# Antibody Fv changes at the surface of an HNH endonuclease motif protein

The binder covers a mixed surface of helices, strands and loops on an HNH endonuclease signature motif containing protein from Enterobacteriaceae. Its light chain lies over aromatic and acidic side chains, while its heavy chain faces a more basic region. Structures and binding outcomes alike come from computation, and none is measured.

Target sequence (possibly one domain of the protein): MTKTQIELEEVRDRLTICSGYEWEIYPKNNRYIVSEYGEIYTTIGKGRILKPSVMKSGYIRYNLENGHEYIHRIVSFTFWGDQTEDGLEVDHIDRNKSNNHYTNLRWVTRKENCNNRGRRSKK

Starting Fv: VH: EVQLVESGGGLVQPGGSLRLSCAASGFTFDDYYMHWVRQAPGKGLEWVAYINPDDGSTSYADSVKGRFTISADTSKNTAYLQMNSLRAEDTAVYYCARSLDDSPYFFAYWGQGTLVTVSS VL: DIQMTQSPSSLSASVGDRVTITCRASQSVYYYLAWYQQKPGKAPKLLIYSVRHLYSGVPSRFSGSRSGTDFTLTISSLQPEDFATYYCQQQYNILRPATFGQGTKVEIK

Modelled complex:
Amino acid sequence: MTKTQIELEEVRDRLTICSGYEWEIYPKNNRYIVSEYGEIYTTIGKGRILKPSVMKSGYIRYNLENGHEYIHRIVSFTFWGDQTEDGLEVDHIDRNKSNNHYTNLRWVTRKENCNNRGRRSKK
Amino acid sequence: EVQLVESGGGLVQPGGSLRLSCAASGFTFDDYYMHWVRQAPGKGLEWVAYINPDDGSTSYADSVKGRFTISADTSKNTAYLQMNSLRAEDTAVYYCARSLDDSPYFFAYWGQGTLVTVSS
Amino acid sequence: DIQMTQSPSSLSASVGDRVTITCRASQSVYYYLAWYQQKPGKAPKLLIYSVRHLYSGVPSRFSGSRSGTDFTLTISSLQPEDFATYYCQQQYNILRPATFGQGTKVEIK
């Protein structure tokens, strides 16, 4: 059964209180709740934290109800909105593909993304 | 230490032109977006424009589009705001600001501002 | 353009008071939200970026939160140096204009 919006918001709020950091309902599918660090809670059934897959490329991917998606895209859609229609791509600011905290992700032009490929991050 | 110093403000007649400069030091200039933000006397803040010095991309507020041009000279670590067809409502203190990191968001460093007065 | 509406426009408070300032976006800006402090004759200072992350050197009495399109800046115990004007600011997309709220002036009671 599909949970109501109120029930989903209550789960999100409980996750935020218990963890001490932000969780938000995934805008592409409200059956998932996404943490600021890139954890995913499914509200399907009794609910649970999903396990990711680490790809050979170093990117982290999840198997969602309607297929696979990379966590940097999931986090960016959730905390930064979907900007693909403007031709933008998601970039890891520090170039660490395992750091999917939303403050390490940004929407950039394809040209900017290619330029960052060889650049050093701050630090 | 990061420093931003604006210059070029002054009194100008409506329809006139003025070029502001923002001299930057203490960081790798090409790595950060540079912004102009203005504040009319007794009023709030209004974003004006940004430039990414790395690739030259720019964006402008609707209120200045077509009249103002932001540019950068990376050899001088300086951003510029060319202001043409000035109007009385352009009267403000103009701040330059640098982004927090190499993303364009959030203005971590600000200059002291330079006053532009557009009056007949 | 996304409009940011701050409330209140001004408030009077005493040292030690809990102060809350709100900012409402005309549409979702997700986490593209920062707070700035400005004292008279001075440039703004970044306080909080990405809704709730304190900028370097900002005291922990400042905090930020989000509920949908409503954003809150809280000062848990007002100090003498906190009397200033506060602005929220968004930039939802690098291809679109950034906008600021109108400001909230915090004055000594």

Numbering is sequential along each chain, without an antibody numbering scheme. Binder residues are labelled heavy or light. Each round is built on and compared with the parent sequence, the best design up to that point.

## 1. Heavy D54N

Variant heavy D54N is predicted to be an improved binder and becomes the parent sequence. In CDR-H2, the aspartate forms a salt bridge with target R119, whereas the similarly sized, neutral asparagine simply rests against it. Light L95 also loses contact with target D86. The salt bridge appears dispensable, but these contacts do not explain the gain.

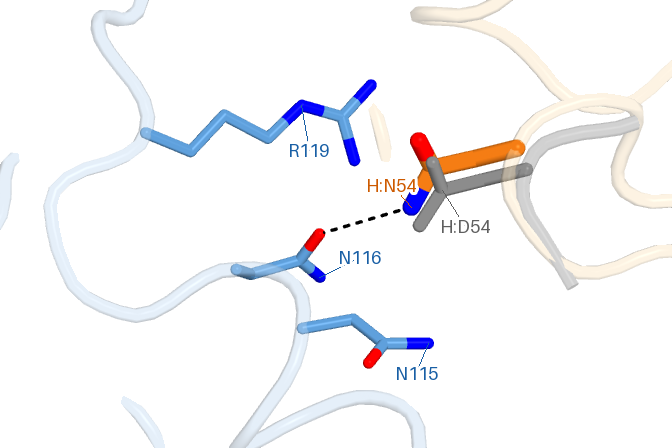
Heavy D54N near target N115, N116 and R119, with the old side chain gray, the new one orange and target residues blue. Here and below, any dashes link polar atoms that lie close in one sampled model; the description keeps to bonds found in a majority of the models.

## 2. Light Y31H and light R52T

Together, these changes push predicted binding downward and are dropped. In CDR-L1, histidine keeps the tyrosine's contacts with target F79, W80 and Y102 but loses its hydrogen bond to E24. In CDR-L2, threonine replaces salt bridges to target E22 and E36 with a hydrogen bond to E22. Either change could weaken the hold on this acidic patch.

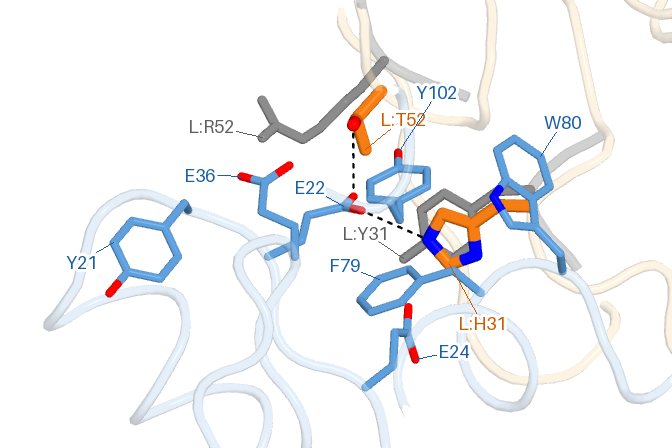
Light Y31H and R52T with target E22, E24, E36, F79, W80 and Y102.

## 3. Light R96K

With light R96K, the binder is expected to hold the target about as tightly as before, so the parent sequence stands. The CDR-L3 arginine forms a salt bridge with target D86, while lysine, despite its matching charge, finds no lasting partner. Elsewhere, heavy N52 gains a hydrogen bond to target E112, and heavy D102 loses its salt bridge to R106.

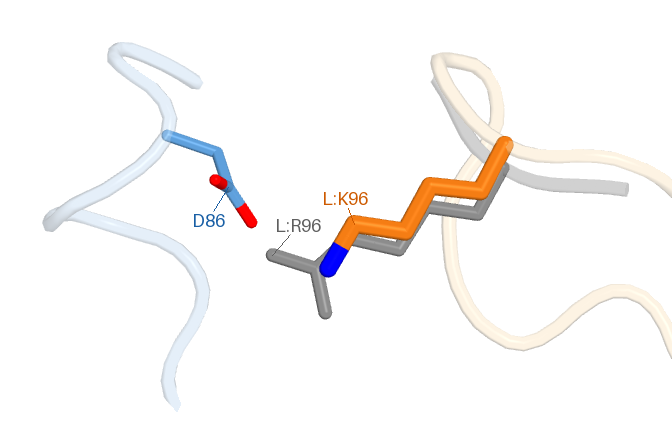
Light R96K beside target D86.

## 4. Heavy N54P and light Y31H

The computed effect of this pair is unfavorable, and neither change is kept. Proline at heavy 54 gives up contact with target R119 and may constrain the loop. Light H31 again loses the hydrogen bond to target E24, although it adds one to the F79 backbone. Both pairs containing light Y31H fare worse, which casts suspicion on it without isolating it.

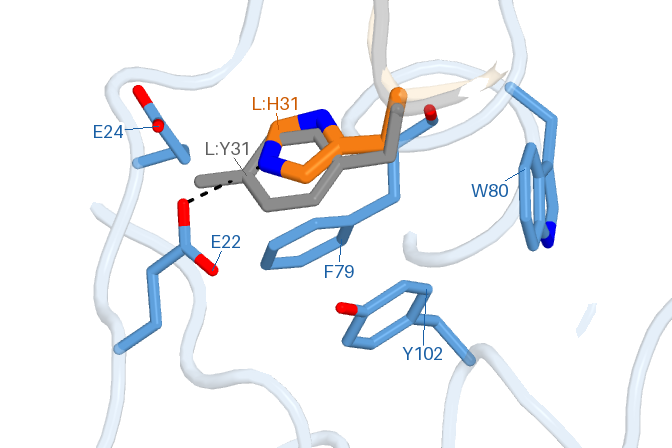
Light Y31H among target E22, E24, F79, W80 and Y102.

## 5. Heavy D31V and light Y30H

The prediction for this pair is a large loss of binding, and it is discarded. In the parent sequence, heavy D31 (CDR-H1) forms a salt bridge with target R119, and light Y30 (CDR-L1) lies against target F79, W80 and G81. Valine removes the charge, and histidine offers a smaller, more polar ring. The variant cannot be placed reliably on the target, so its contacts are unknown.

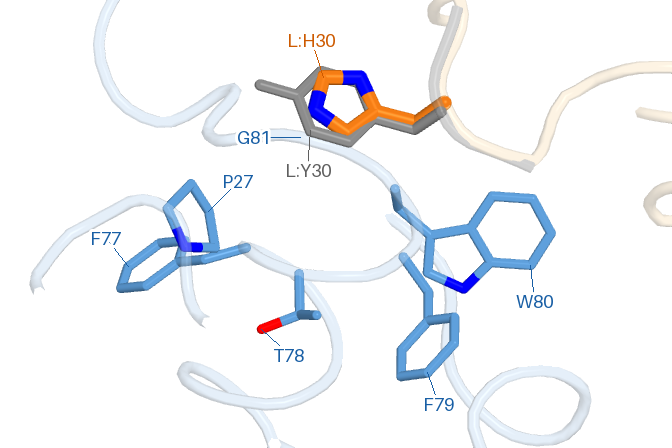
Light Y30H with target F79, W80 and G81.

## 6. Heavy S103I

Variant heavy S103I is modelled as equivalent to the parent sequence and is not retained. The CDR-H3 serine only grazes target R106, while the larger isoleucine reaches target I93. This nonpolar pairing is chemically reasonable but brings no evident benefit.

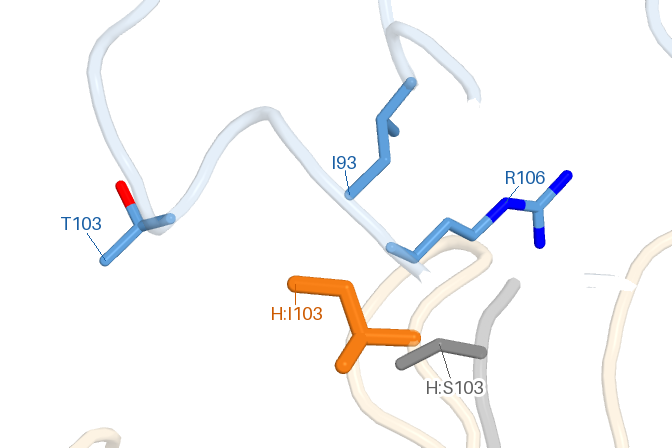
Heavy S103I near target I93, T103 and R106.

## 7. Light Y30F

Light Y30F leaves predicted binding essentially where it is, and tyrosine stays. Phenylalanine covers the same target residues, F79, W80 and G81. This suggests that the ring provides the useful contact and the hydroxyl adds little.

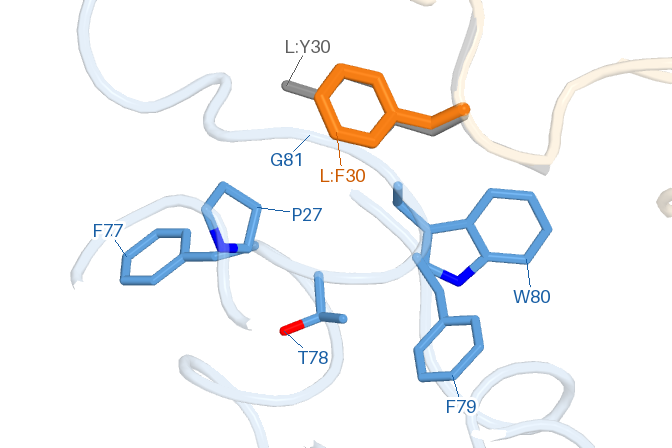
Light Y30F against target F79, W80 and G81.

## 8. Heavy Y33F

Put simply, heavy Y33F is expected to bind much as the parent sequence does, and it is set aside. Removing the hydroxyl in CDR-H1 removes a hydrogen bond to target E112. Heavy N52 forms its own bond to that glutamate, which may compensate.

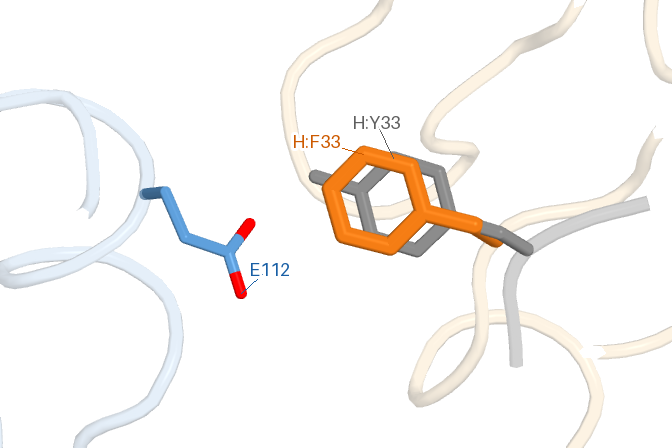
Heavy Y33F beside target E112.

## 9. Light Y30R and light L95H

The computed effect of these changes is strongly unfavorable, and both are dropped. Arginine replaces the ring covering target F79, W80 and G81, and histidine replaces the CDR-L3 leucine that meets target L88. No dependable binding arrangement emerges. Putting polar groups at both largely nonpolar contacts is a plausible cause, though their shares cannot be separated.

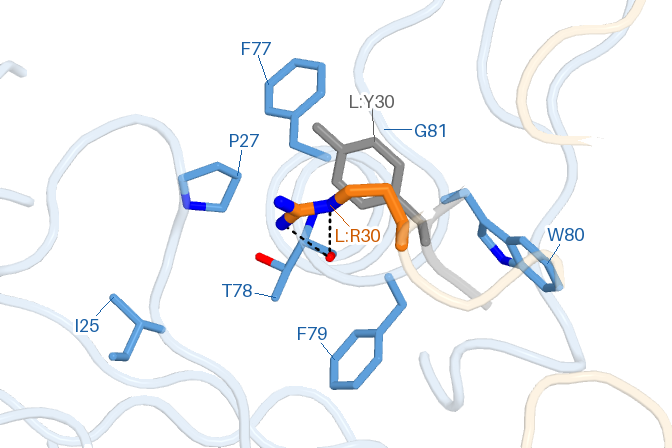
Light Y30R with target F79, W80 and G81.

## 10. Light I94V

The predicted result for light I94V is no real change in binding, so isoleucine remains. In CDR-L3, it touches target L88 and V108, while the shorter valine reaches only L88. The position seems to tolerate a slightly smaller hydrophobic side chain.

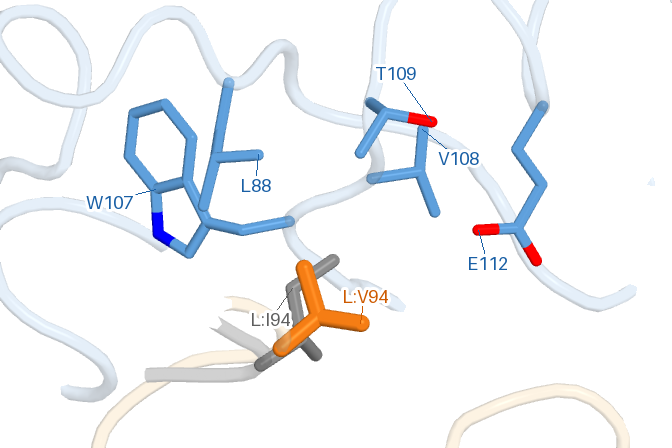
Light I94V near target L88 and V108.

## 11. Heavy D31E

Variant heavy D31E performs like the parent sequence in the prediction and is not adopted. The longer glutamate keeps the negative charge but loses the salt bridge to target R119 and settles on no other contact. That particular bridge therefore appears to contribute little.

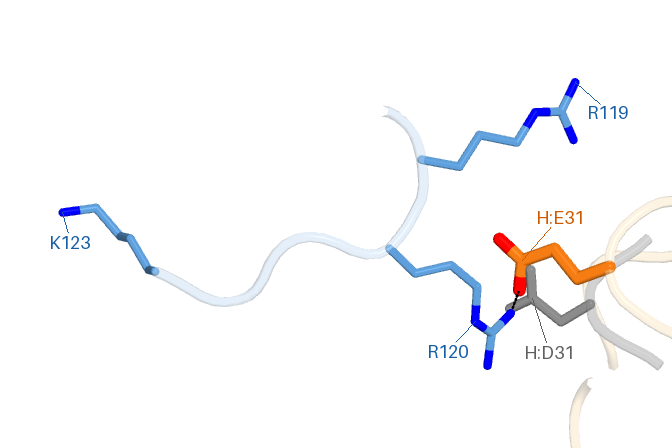
Heavy D31E near target R119, R120 and K123.

## 12. Heavy D102R

Heavy D102R moves predicted binding upward and joins heavy D54N in the parent sequence. This CDR-H3 charge reversal gives up a salt bridge to target R106 but keeps the backbone hydrogen bond to it. The long arginine side chain lies against target I93, close to the like charge of R95.

Heavy D101 also gains contact with target I93, heavy S103 sits more closely against R106, and heavy N52 bonds to E112. Better overall fit may outweigh the less suitable charge.

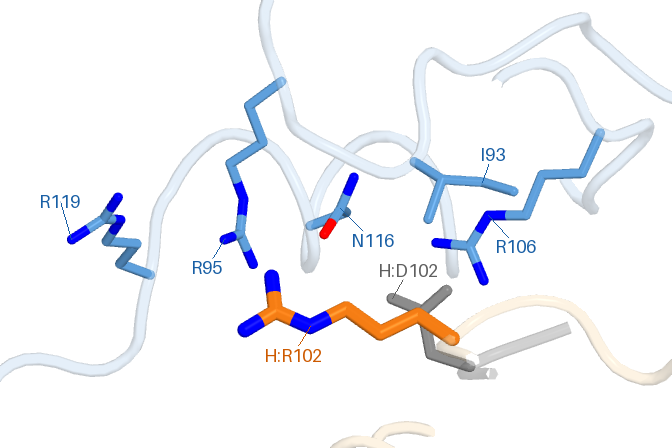
Heavy D102R among target I93, R95 and R106.

## 13. Light L95N

With light L95N, the binder is expected to hold the target less tightly, so leucine is kept. Asparagine loses the contact with target L88 and only brushes D86, while heavy D55 loses a backbone hydrogen bond to target K111. This single change suggests that L88 needs a nonpolar partner here, consistent with round 9.

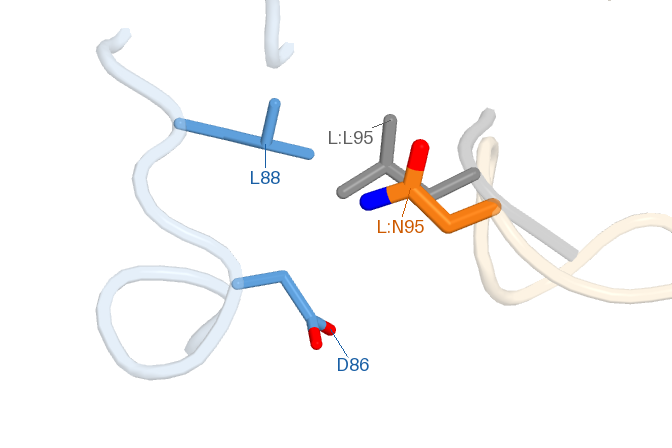
Light L95N near target D86 and L88.

## 14. Heavy D101I and heavy S103Q

The computed effect of this CDR-H3 pair is neutral, and the parent sequence stands. Isoleucine makes less contact with target I93 than the aspartate does. Glutamine trades the serine's contact with target R106 for one with I93 and a hydrogen bond to the T103 backbone. Heavy Y105 gains a bond to the target W107 backbone, so gains and losses may cancel.

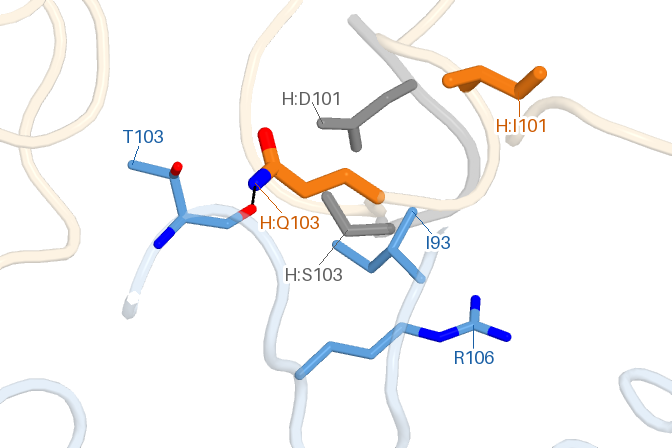
Heavy D101I and S103Q with target I93, T103 and R106.

## 15. Light V29I and light Y32N

The prediction for this CDR-L1 pair is a gain in binding, and both changes are kept. Neither residue at light 29 makes persistent contact with the target. At light 32, asparagine preserves the tyrosine's contact with target W80 and hydrogen bond to its backbone, but loses the bond to Q83.

Meanwhile, CDR-H3 rearranges around target R106: heavy D101 gains a salt bridge, heavy S103 a hydrogen bond and heavy Y105 a close contact, while heavy R102 loses its backbone bond. The benefit may be indirect and cannot be assigned to either change alone.

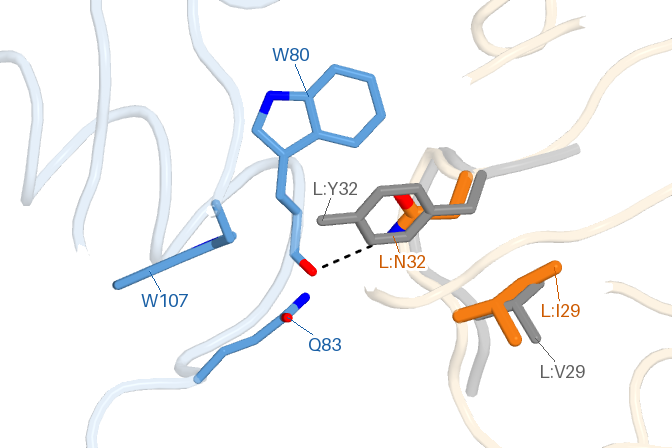
Light V29I and Y32N near target W80, Q83 and W107.

## Final design and target preferences

The best design carries heavy D54N and D102R with light V29I and Y32N. It is predicted to bind far better than the starting Fv, with moderate confidence in the modelled interface.

Final Fv: VH: EVQLVESGGGLVQPGGSLRLSCAASGFTFDDYYMHWVRQAPGKGLEWVAYINPNDGSTSYADSVKGRFTISADTSKNTAYLQMNSLRAEDTAVYYCARSLDRSPYFFAYWGQGTLVTVSS VL: DIQMTQSPSSLSASVGDRVTITCRASQSIYYNLAWYQQKPGKAPKLLIYSVRHLYSGVPSRFSGSRSGTDFTLTISSLQPEDFATYYCQQQYNILRPATFGQGTKVEIK

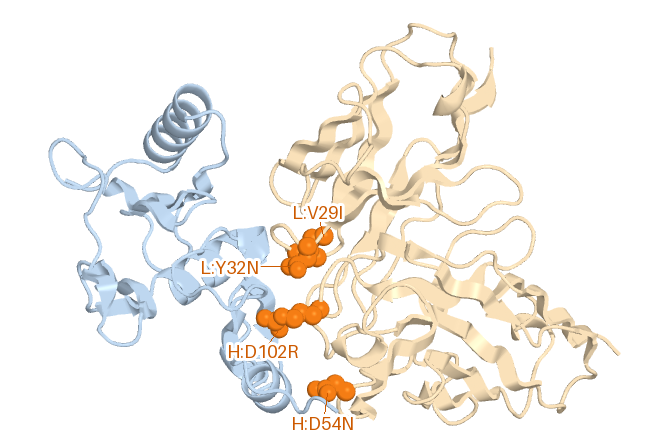
The final complex, with the target pale blue, the binder pale orange and side chains that differ from the start as orange spheres.

The predictions favor aromatic cover for target F79 and W80, with tyrosine or phenylalanine at light 30 and tyrosine at light 31. The acidic patch of target E22, E24 and E36 is met by the light Y31 hydroxyl and by arginines at light 52 and 66, though these are not tested singly. Target L88 favors nonpolar partners, with leucine at light 95 and isoleucine or valine at light 94.

On the heavy side, the predictions favor neutral asparagine at 54, arginine at 102 and a CDR-H3 that fits around target I93 and R106. Salt bridges alone are a poor guide, since both favorable heavy changes remove one. The clearest change to avoid is asparagine at light 95. Histidine or arginine at light 30, histidine at light 31 or 95, threonine at light 52, valine at heavy 31 and proline at heavy 54 also warrant caution, although each is disfavored only as part of a pair.